A binder for this site on a B30.2/SPRY domain-containing protein from cartilaginous fish (Chondrichthyes) faced a mixed chemical problem. Tyrosines, leucines and a methionine offered nonpolar surface, while nearby acidic and basic groups would be costly to bury without polar partners. The binder was a 119-residue nanobody, numbered here sequentially rather than by an antibody scheme. All structures were modeled, and every effect on binding is a prediction, not a measurement.

Target sequence: MCTLSRSYLVPVSLTLDPNTAHHSLVLSEDLTSVSINTKKTLLLLNNPERFDQHPCVLCSEGFTWGKHYWEVEVGNKTDWDVGVTRESANRKGKLKLQPQKGYWAVGLTNGDTYNARQYSVIRTPSVKPTTIGVYLDYEGGLVSFYNADDMSVLYMHSGTFTEKLIPFMCTGSYSDRNAAPLKLRHLKL

Starting nanobody: QVQLQESGGGLVQAGGSLRLSCAASGSILSILIMGWYRQAPGKLRELVAAINSRGKTNYADSVKGRFTISRDNAKNTVYLQMNSLKAEDTAVYYCNAYALTGVGLGEYWGQGTQVTVSS

Co-folded model of the target and the binder:
Amino acid sequence: MCTLSRSYLVPVSLTLDPNTAHHSLVLSEDLTSVSINTKKTLLLLNNPERFDQHPCVLCSEGFTWGKHYWEVEVGNKTDWDVGVTRESANRKGKLKLQPQKGYWAVGLTNGDTYNARQYSVIRTPSVKPTTIGVYLDYEGGLVSFYNADDMSVLYMHSGTFTEKLIPFMCTGSYSDRNAAPLKLRHLKL
Amino acid sequence: QVQLQESGGGLVQAGGSLRLSCAASGSILSILIMGWYRQAPGKLRELVAAINSRGKTNYADSVKGRFTISRDNAKNTVYLQMNSLKAEDTAVYYCNAYALTGVGLGEYWGQGTQVTVSS
């Protein structure tokens, strides 16, 4: 039984890492917002850390200990994923965003299907989330996902974490109904 | 870690108004959402109203148009303005909050305040 947990939560100020972003993604100047635009694809290096098929991006920051909370505004997007991934996880080719591949995530497909990727369909929330809260307890091996509008639980992944965990998000495929950005939200008080 | 203190309950005639307050104190890094639940005798506790840190509100259908929740972030305080009160609004009203503290994310409850609406 764990007898001690870390006694403090470290406030996080997250930014997106352009070196990891899929070629079709457009990041805001302050690196807190990402959208997909298939009509303007930048010619970028296919460096090892870049997603090359899935429209995903990592944050620049990652965690090896402690408890962390951040929010991602998903607005009215019909498709998206948010979560954490381990530093060594594969980012090339067709991805399965699941724990066995080093991804702990929740997502939305077609505006109506919430899932924890591949093996777990999440019940449709009674209140459609516009902002997703992500809580990481590194030592406790827990990544929890909330509808930040009412703090109801969307899903809780459990695991054993031994590498740096990096927040990530995926915009989903471009469509007229899915062009809006994902936005990192910083807590105020 | 976090203490929630309600005030403003009491006895009121049907059609009247009350304003509840709940102040949060303690070692708080951030309050993600605050709100009010109520429980009448023999019934389950139910959501009345909640407001998150961005000002987004959520109301039970039974109180929409009559109750208004608001938040003073500087004081870590939430208010529930209850207008056009009905006998069925009689209950113990509990303040509720989700907050980030040094030990992580937690849910906190007040001790409750009685609201009694006489017909």
């Amino acid at each position: 039984m764990c007898t001690l947990s870390r006694s403090y939560l470290v406030p996080v100020s997250l930014t997106l890492d352009p070196n990891t972003a899929h070629h079709s993604l457009v990041l805001s100047e302050d690196l807190t917002s990402v959208s997909i635009n298939t009509k303007k694809t930048l010619l970028l290096l296919n460096n090892p850390e870049r997603f090359d098929q899935h429209p995903c991006v990592l944050c620049s920051e990652g965690f090896t200990w402690g408890k962390h909370y951040w929010e991602v505004e998903v607005g009215n997007k019909t498709d998206w994923d948010v979560g954490v991934t381990r530093e060594s996880a594969n980012r090339k080719g067709k991805l399965k965003l699941q724990p066995q591949k080093g991804y702990w995530a929740v997502g939305l497909t077609n505006g109506d299907t919430y899932n924890a990727r591949q093996y777990s369909v999440i019940r449709t929330p009674s209140v459609k989330p516009t902002t997703i809260g992500v809580y990481l307890d590194y030592e406790g091996g827990l990544v929890s996902f909330y509808n930040a509008d009412d703090m109801s639980v969307l899903y809780m992944h459990s695991g054993t974490f031994t590498e740096k965990l990096i927040p990530f998000m995926c915009t989903g495929s471009y469509s007229d109904r899915n062009a809006a950005p994902l936005k990192l939200r910083h807590l105020k008080l | 870690q976090v203490q929630l203190q309600e005030s403003g309950g009491g006895l009121v005639q049907a059609g009247g108004s009350l304003r509840l307050s709940c102040a949060a104190s303690g070692s708080i890094l951030s309050i993600l959402i605050m709100g009010w639940y109520r429980q009448a005798p023999g019934k389950l506790r139910e959501l009345v109203a909640a407001i998150n840190s961005r000002g987004k509100t959520n109301y039970a259908d039974s109180v929409k148009g009559r109750f208004t929740i608001s938040r003073d972030n500087a004081k870590n305080t939430v208010y529930l303005q209850m207008n056009s009160l009905k006998a069925e609004d009689t209950a113990v009203y509990y303040c509720n909050a989700y907050a980030l503290t040094g030990v992580g994310l937690g849910e906190y409850w007040g001790q409750g305040t009685q609201v009694t609406v006489s017909s």

The first variant combined N52H in CDR2 with L100I in CDR3. Asn52 had only grazed target Ala148 and Asp149, while Leu100 lay against target Leu9 and Tyr69. Predicted association was disfavored relative to the starting design, which was retained. His52 gained a hydrogen bond to target Glu71 and Ile100 kept leucine's partners, but CDR3 lost its backbone hydrogen bonds to target Leu9 and Lys67. That loss may have outweighed the gain.

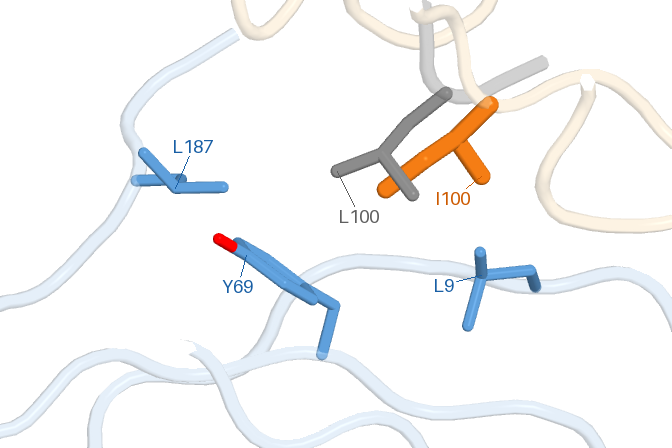
L100I beside target Leu9, Tyr69 and Leu187, with the old side chain gray, the new one orange and target residues blue. Each close-up shows one of several predicted models, with close polar atoms joined by dashes; the description keeps to bonds found in a majority of the models.

S30I replaced a CDR1 serine at the fringe of target Leu187, Lys188 and Leu189. The mutation was predicted to be affinity-neutral and was not kept. Ile30 packed against both leucines, but CDR3 lost the same backbone bonds and its packing on target Leu9, perhaps canceling the benefit.

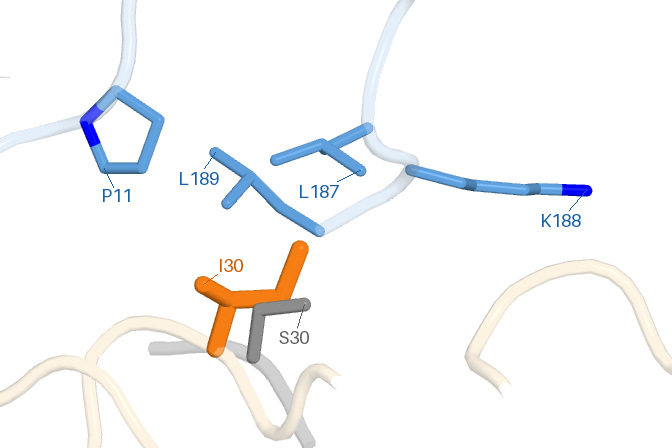
S30I near target Leu187, Lys188 and Leu189.

G102Y and V103R changed the CDR3 residues whose backbones bonded to target Leu9 and Lys67, respectively. The computed effect was favorable for binding, and this became the best design so far. Both bonds survived and Tyr102 packed on target Tyr8, although binder Leu29 drew away from target Leu9. Added aromatic contact or a stiffer loop could have helped, but neither mutation was tested alone.

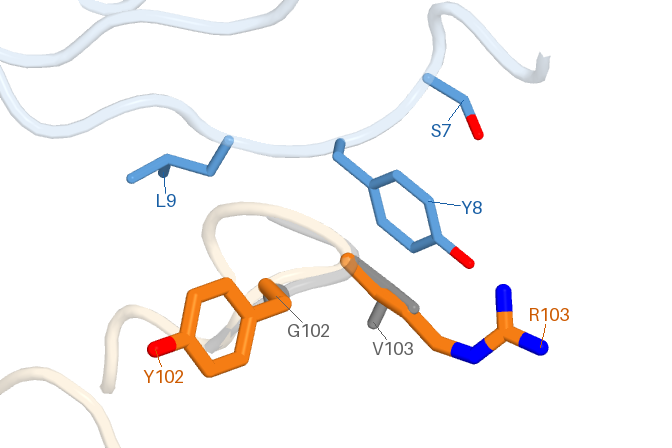
G102Y and V103R with target Ser7, Tyr8 and Leu9.

Next came R54K with G104N. In the best design so far, CDR2's Arg54 rested against the like-charged target Arg185, and Gly104 skimmed target Leu9, Lys67 and Tyr135. The predicted bond with the target was much weaker, and the pair was dropped. No reliable binding geometry emerged to show which mutation was responsible.

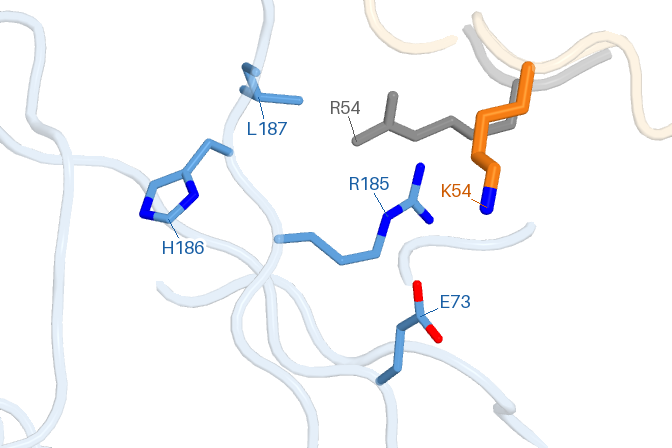
R54K, overlaid on the earlier design's pose, near target Glu73, Arg185 and Leu187.

R54K was then paired with L29A, which trimmed a CDR1 leucine in marginal contact with target Leu9 and Leu189. The variant was predicted to be highly detrimental and was set aside. Its placement was again uncertain. Recurrence cast suspicion on lysine, which keeps arginine's charge without its flat guanidinium group, but did not isolate it.

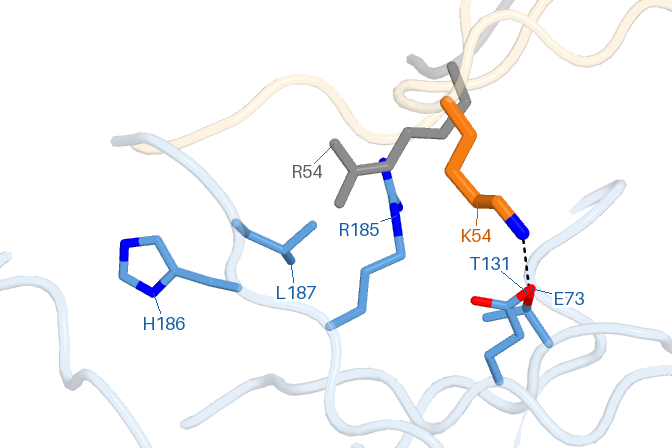
R54K near target Glu73, Thr131 and Arg185.

R54Y alone exchanged the arginine beside target Arg185 for a neutral aromatic ring. Modeled association was strongly disfavored relative to the best design so far, which stayed unchanged. The complex could not be modeled with confidence; removing a like-charge pairing was apparently insufficient in this sequence.

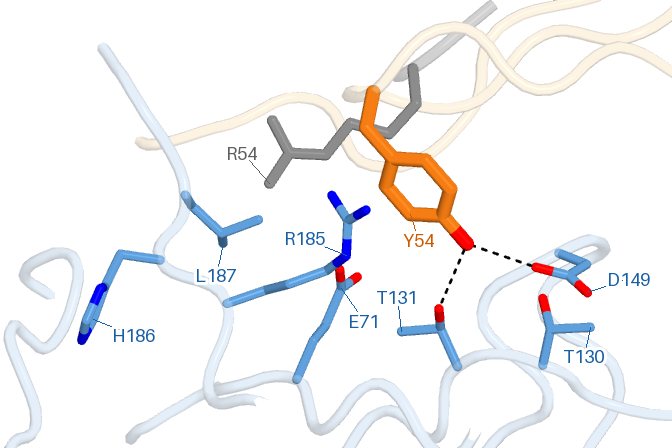
R54Y among target Glu71, Thr131, Asp149 and Arg185.

L32V and L100Y altered two leucines sharing target Tyr69, with Leu32 also touching target Met151 and Leu187, and Leu100 touching target Leu9. The pair was predicted to reduce affinity sharply and was discarded. No dependable pose was found. Valine may have fallen short of its partners, or tyrosine may have crowded them.

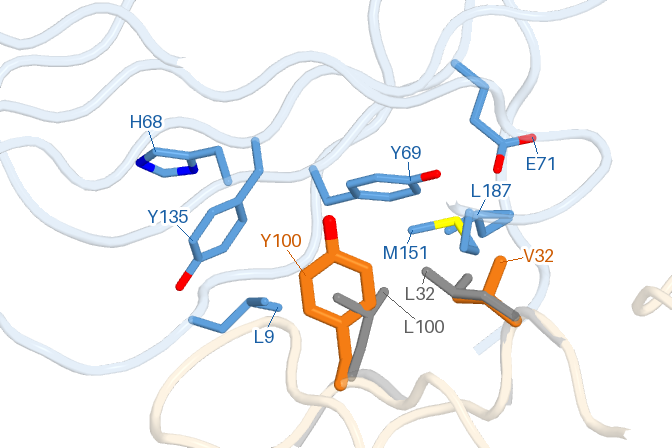
L100Y and L32V, overlaid on the earlier design's pose, with target Leu9, Tyr69, Met151 and Leu187.

I33T and L105Y followed. CDR1's Ile33 had packed on target Asp150 and Met151; CDR3's Leu105 had nestled against target Tyr135, Tyr146 and Met151, with a backbone hydrogen bond to Tyr135. The computed effect was very unfavorable, and neither mutation was kept. The binding mode was unresolved, but a smaller, polar threonine or a bulkier tyrosine could have disturbed packing around the methionine.

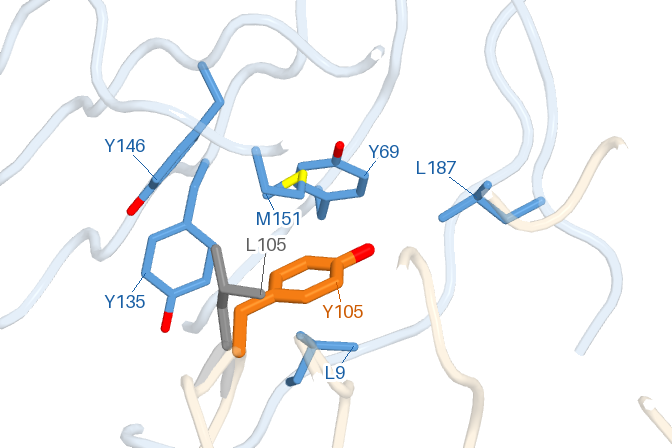
L105Y, overlaid on the earlier design's pose, with target Tyr135, Tyr146 and Met151.

I33L moved only the branch point of the side chain touching target Asp150 and Met151. The predicted bond was stronger than in the best design so far, and the mutation was carried forward. Leu33 had the same partners, so the contacts alone did not explain the gain; its shape may simply have fitted better.

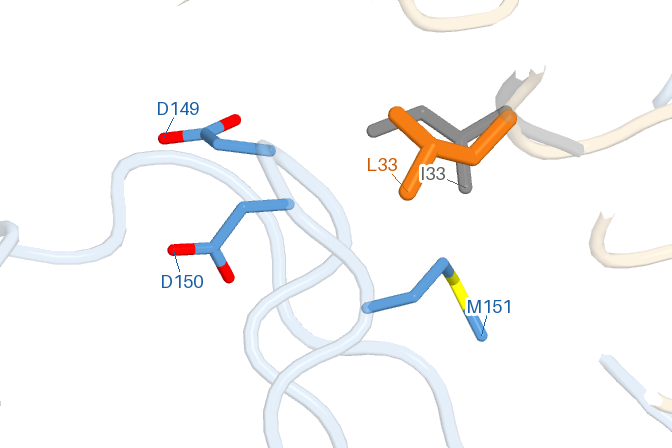
I33L against target Asp149, Asp150 and Met151.

R54L and L105V were tried on that background. Arg54 now formed salt bridges with target Glu71 and Asp149, bonded to the backbone of target Ala148, and touched target Thr131 and Arg185. Leu105 still met target Tyr135, Tyr146 and Met151. The variant was predicted to be severely detrimental and was dropped. It had no trustworthy pose, plausibly because leucine offered no side-chain hydrogen bonds or because valine lacked reach.

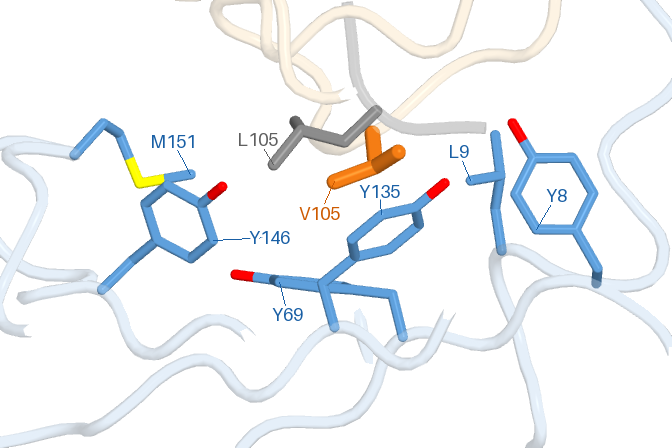
L105V with target Tyr135, Tyr146 and Met151.

R54Y returned with T57I, replacing the salt-bridging arginine and a CDR2 threonine that had no persistent target contact. Predicted association was favored, making this the best design so far. Tyr54 packed on target Thr131, Ala148 and Arg185 and formed hydrogen bonds with Asp149, including its backbone. Binder Asn52 gained a bond to the backbone of target Ala148, while Ile57 made no lasting contact. Tyrosine's ring and hydroxyl seemed suited to this partly polar surface, yet R54Y had fared badly earlier. The difference presumably involved Leu33, Ile57 or both, in a way the contacts did not reveal.

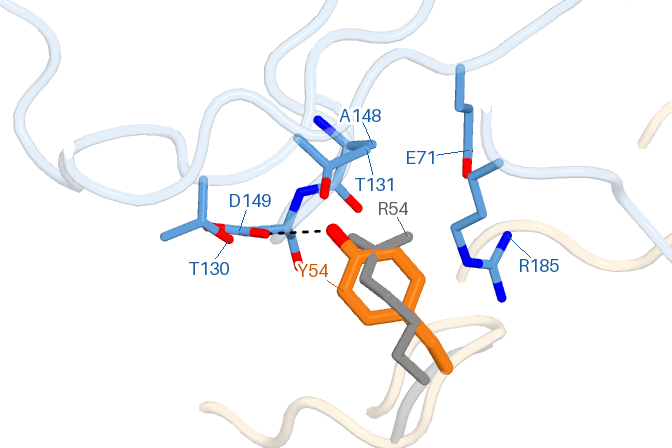
R54Y with target Thr131, Ala148, Asp149 and Arg185.

L33I and Y102G restored two starting residues, at positions touching target Asp150 and Met151 and bonding to the backbone of target Leu9. The reversions were predicted to reduce affinity and were not kept. Those contacts all persisted, suggesting subtler effects of shape or flexibility, consistent with the earlier preference for Leu33.

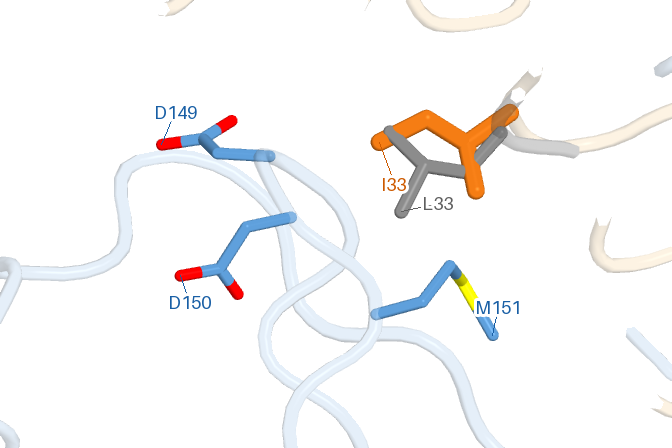
L33I against target Asp149, Asp150 and Met151.

Y98V and L105A shrank two CDR3 side chains that touched target Met151, with Leu105 also contacting target Tyr135 and Tyr146. The computed effect was strongly unfavorable, and the variant was set aside. It could not be positioned reliably, perhaps because too much nonpolar packing had been removed.

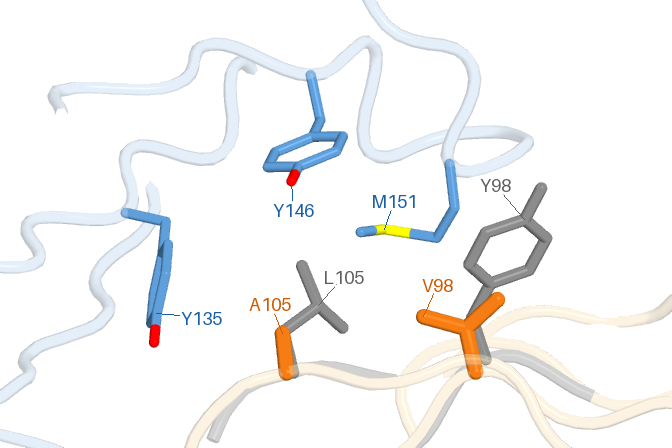
L105A and Y98V with target Tyr135, Tyr146 and Met151.

L32F and G104E enlarged the leucine on target Tyr69, Met151 and Leu187 and the glycine skirting target Leu9, Lys67 and Tyr135. The predicted bond was far weaker, and both were dropped. Phe32 kept leucine's partners, while Glu104 only brushed target Lys67 and Tyr135. Binder Leu100 lost its packing on target Tyr69, and Tyr54 and Tyr102 lost hydrogen bonds to the target backbone. Added bulk at either position may have displaced the loops.

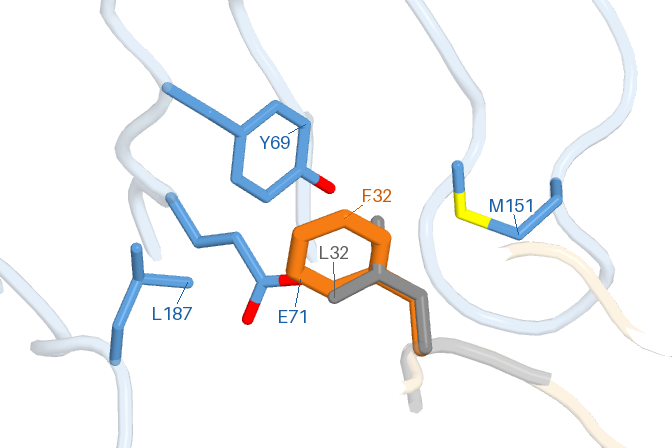
L32F with target Tyr69, Met151 and Leu187.

L33R and R103G changed the leucine on target Asp150 and Met151 and the arginine whose backbone bonded to target Lys67. The pair was predicted to be inconsequential and was not adopted. Arg33 kept the packing and added a hydrogen bond to the backbone of target Asp150, while binder Lys56 lost its packing on target Asp149. Gly103 preserved the bond to Lys67, which apparently needed no particular side chain.

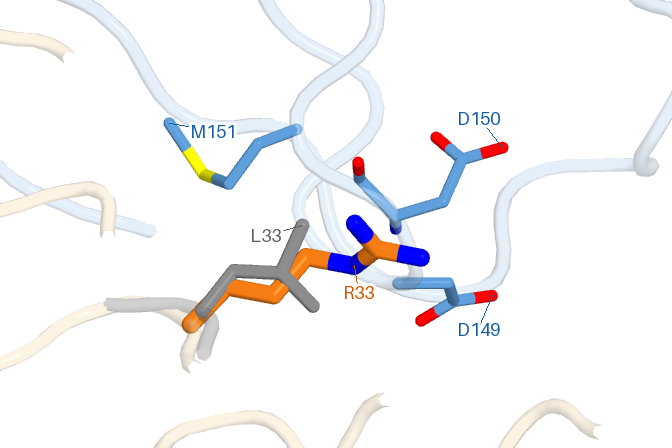
L33R against target Asp149, Asp150 and Met151.

The best design overall therefore carried I33L, R54Y, T57I, G102Y and V103R. It was predicted to bind far better than the starting nanobody, with a confidently modeled interface.

Final nanobody: QVQLQESGGGLVQAGGSLRLSCAASGSILSILLMGWYRQAPGKLRELVAAINSYGKINYADSVKGRFTISRDNAKNTVYLQMNSLKAEDTAVYYCNAYALTYRGLGEYWGQGTQVTVSS

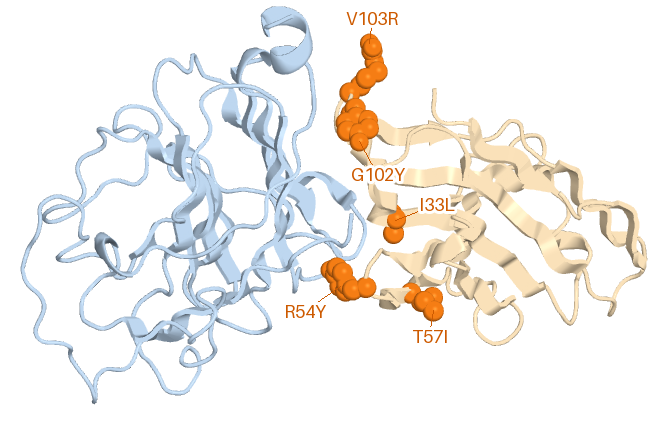
The final complex, with the target pale blue, the binder pale orange and side chains differing from the start as orange spheres.

The predictions favored a closely fitted nonpolar core: binder Leu32, Leu33, Tyr98 and Leu105 around target Met151, with Leu32 and Leu100 on target Tyr69. At position 33, leucine was preferred to isoleucine, and arginine was tolerated alongside R103G. At the polar edge, they favored hydrogen bonds from binder Asn52 and Tyr54 to the target's Ala148–Asp149 loop and a salt bridge from Lys56 to Asp149, with tyrosine at 54 favored only in the company of Leu33 and Ile57. CDR3 positions 102 and 103 contributed chiefly backbone bonds to target Leu9 and Lys67, with the best design carrying tyrosine and arginine there. The changes to avoid, although seen only in paired mutations, were resizing the core side chains at 32, 98, 100 and 105, replacing Gly104 with a larger residue, and placing lysine or leucine at 54.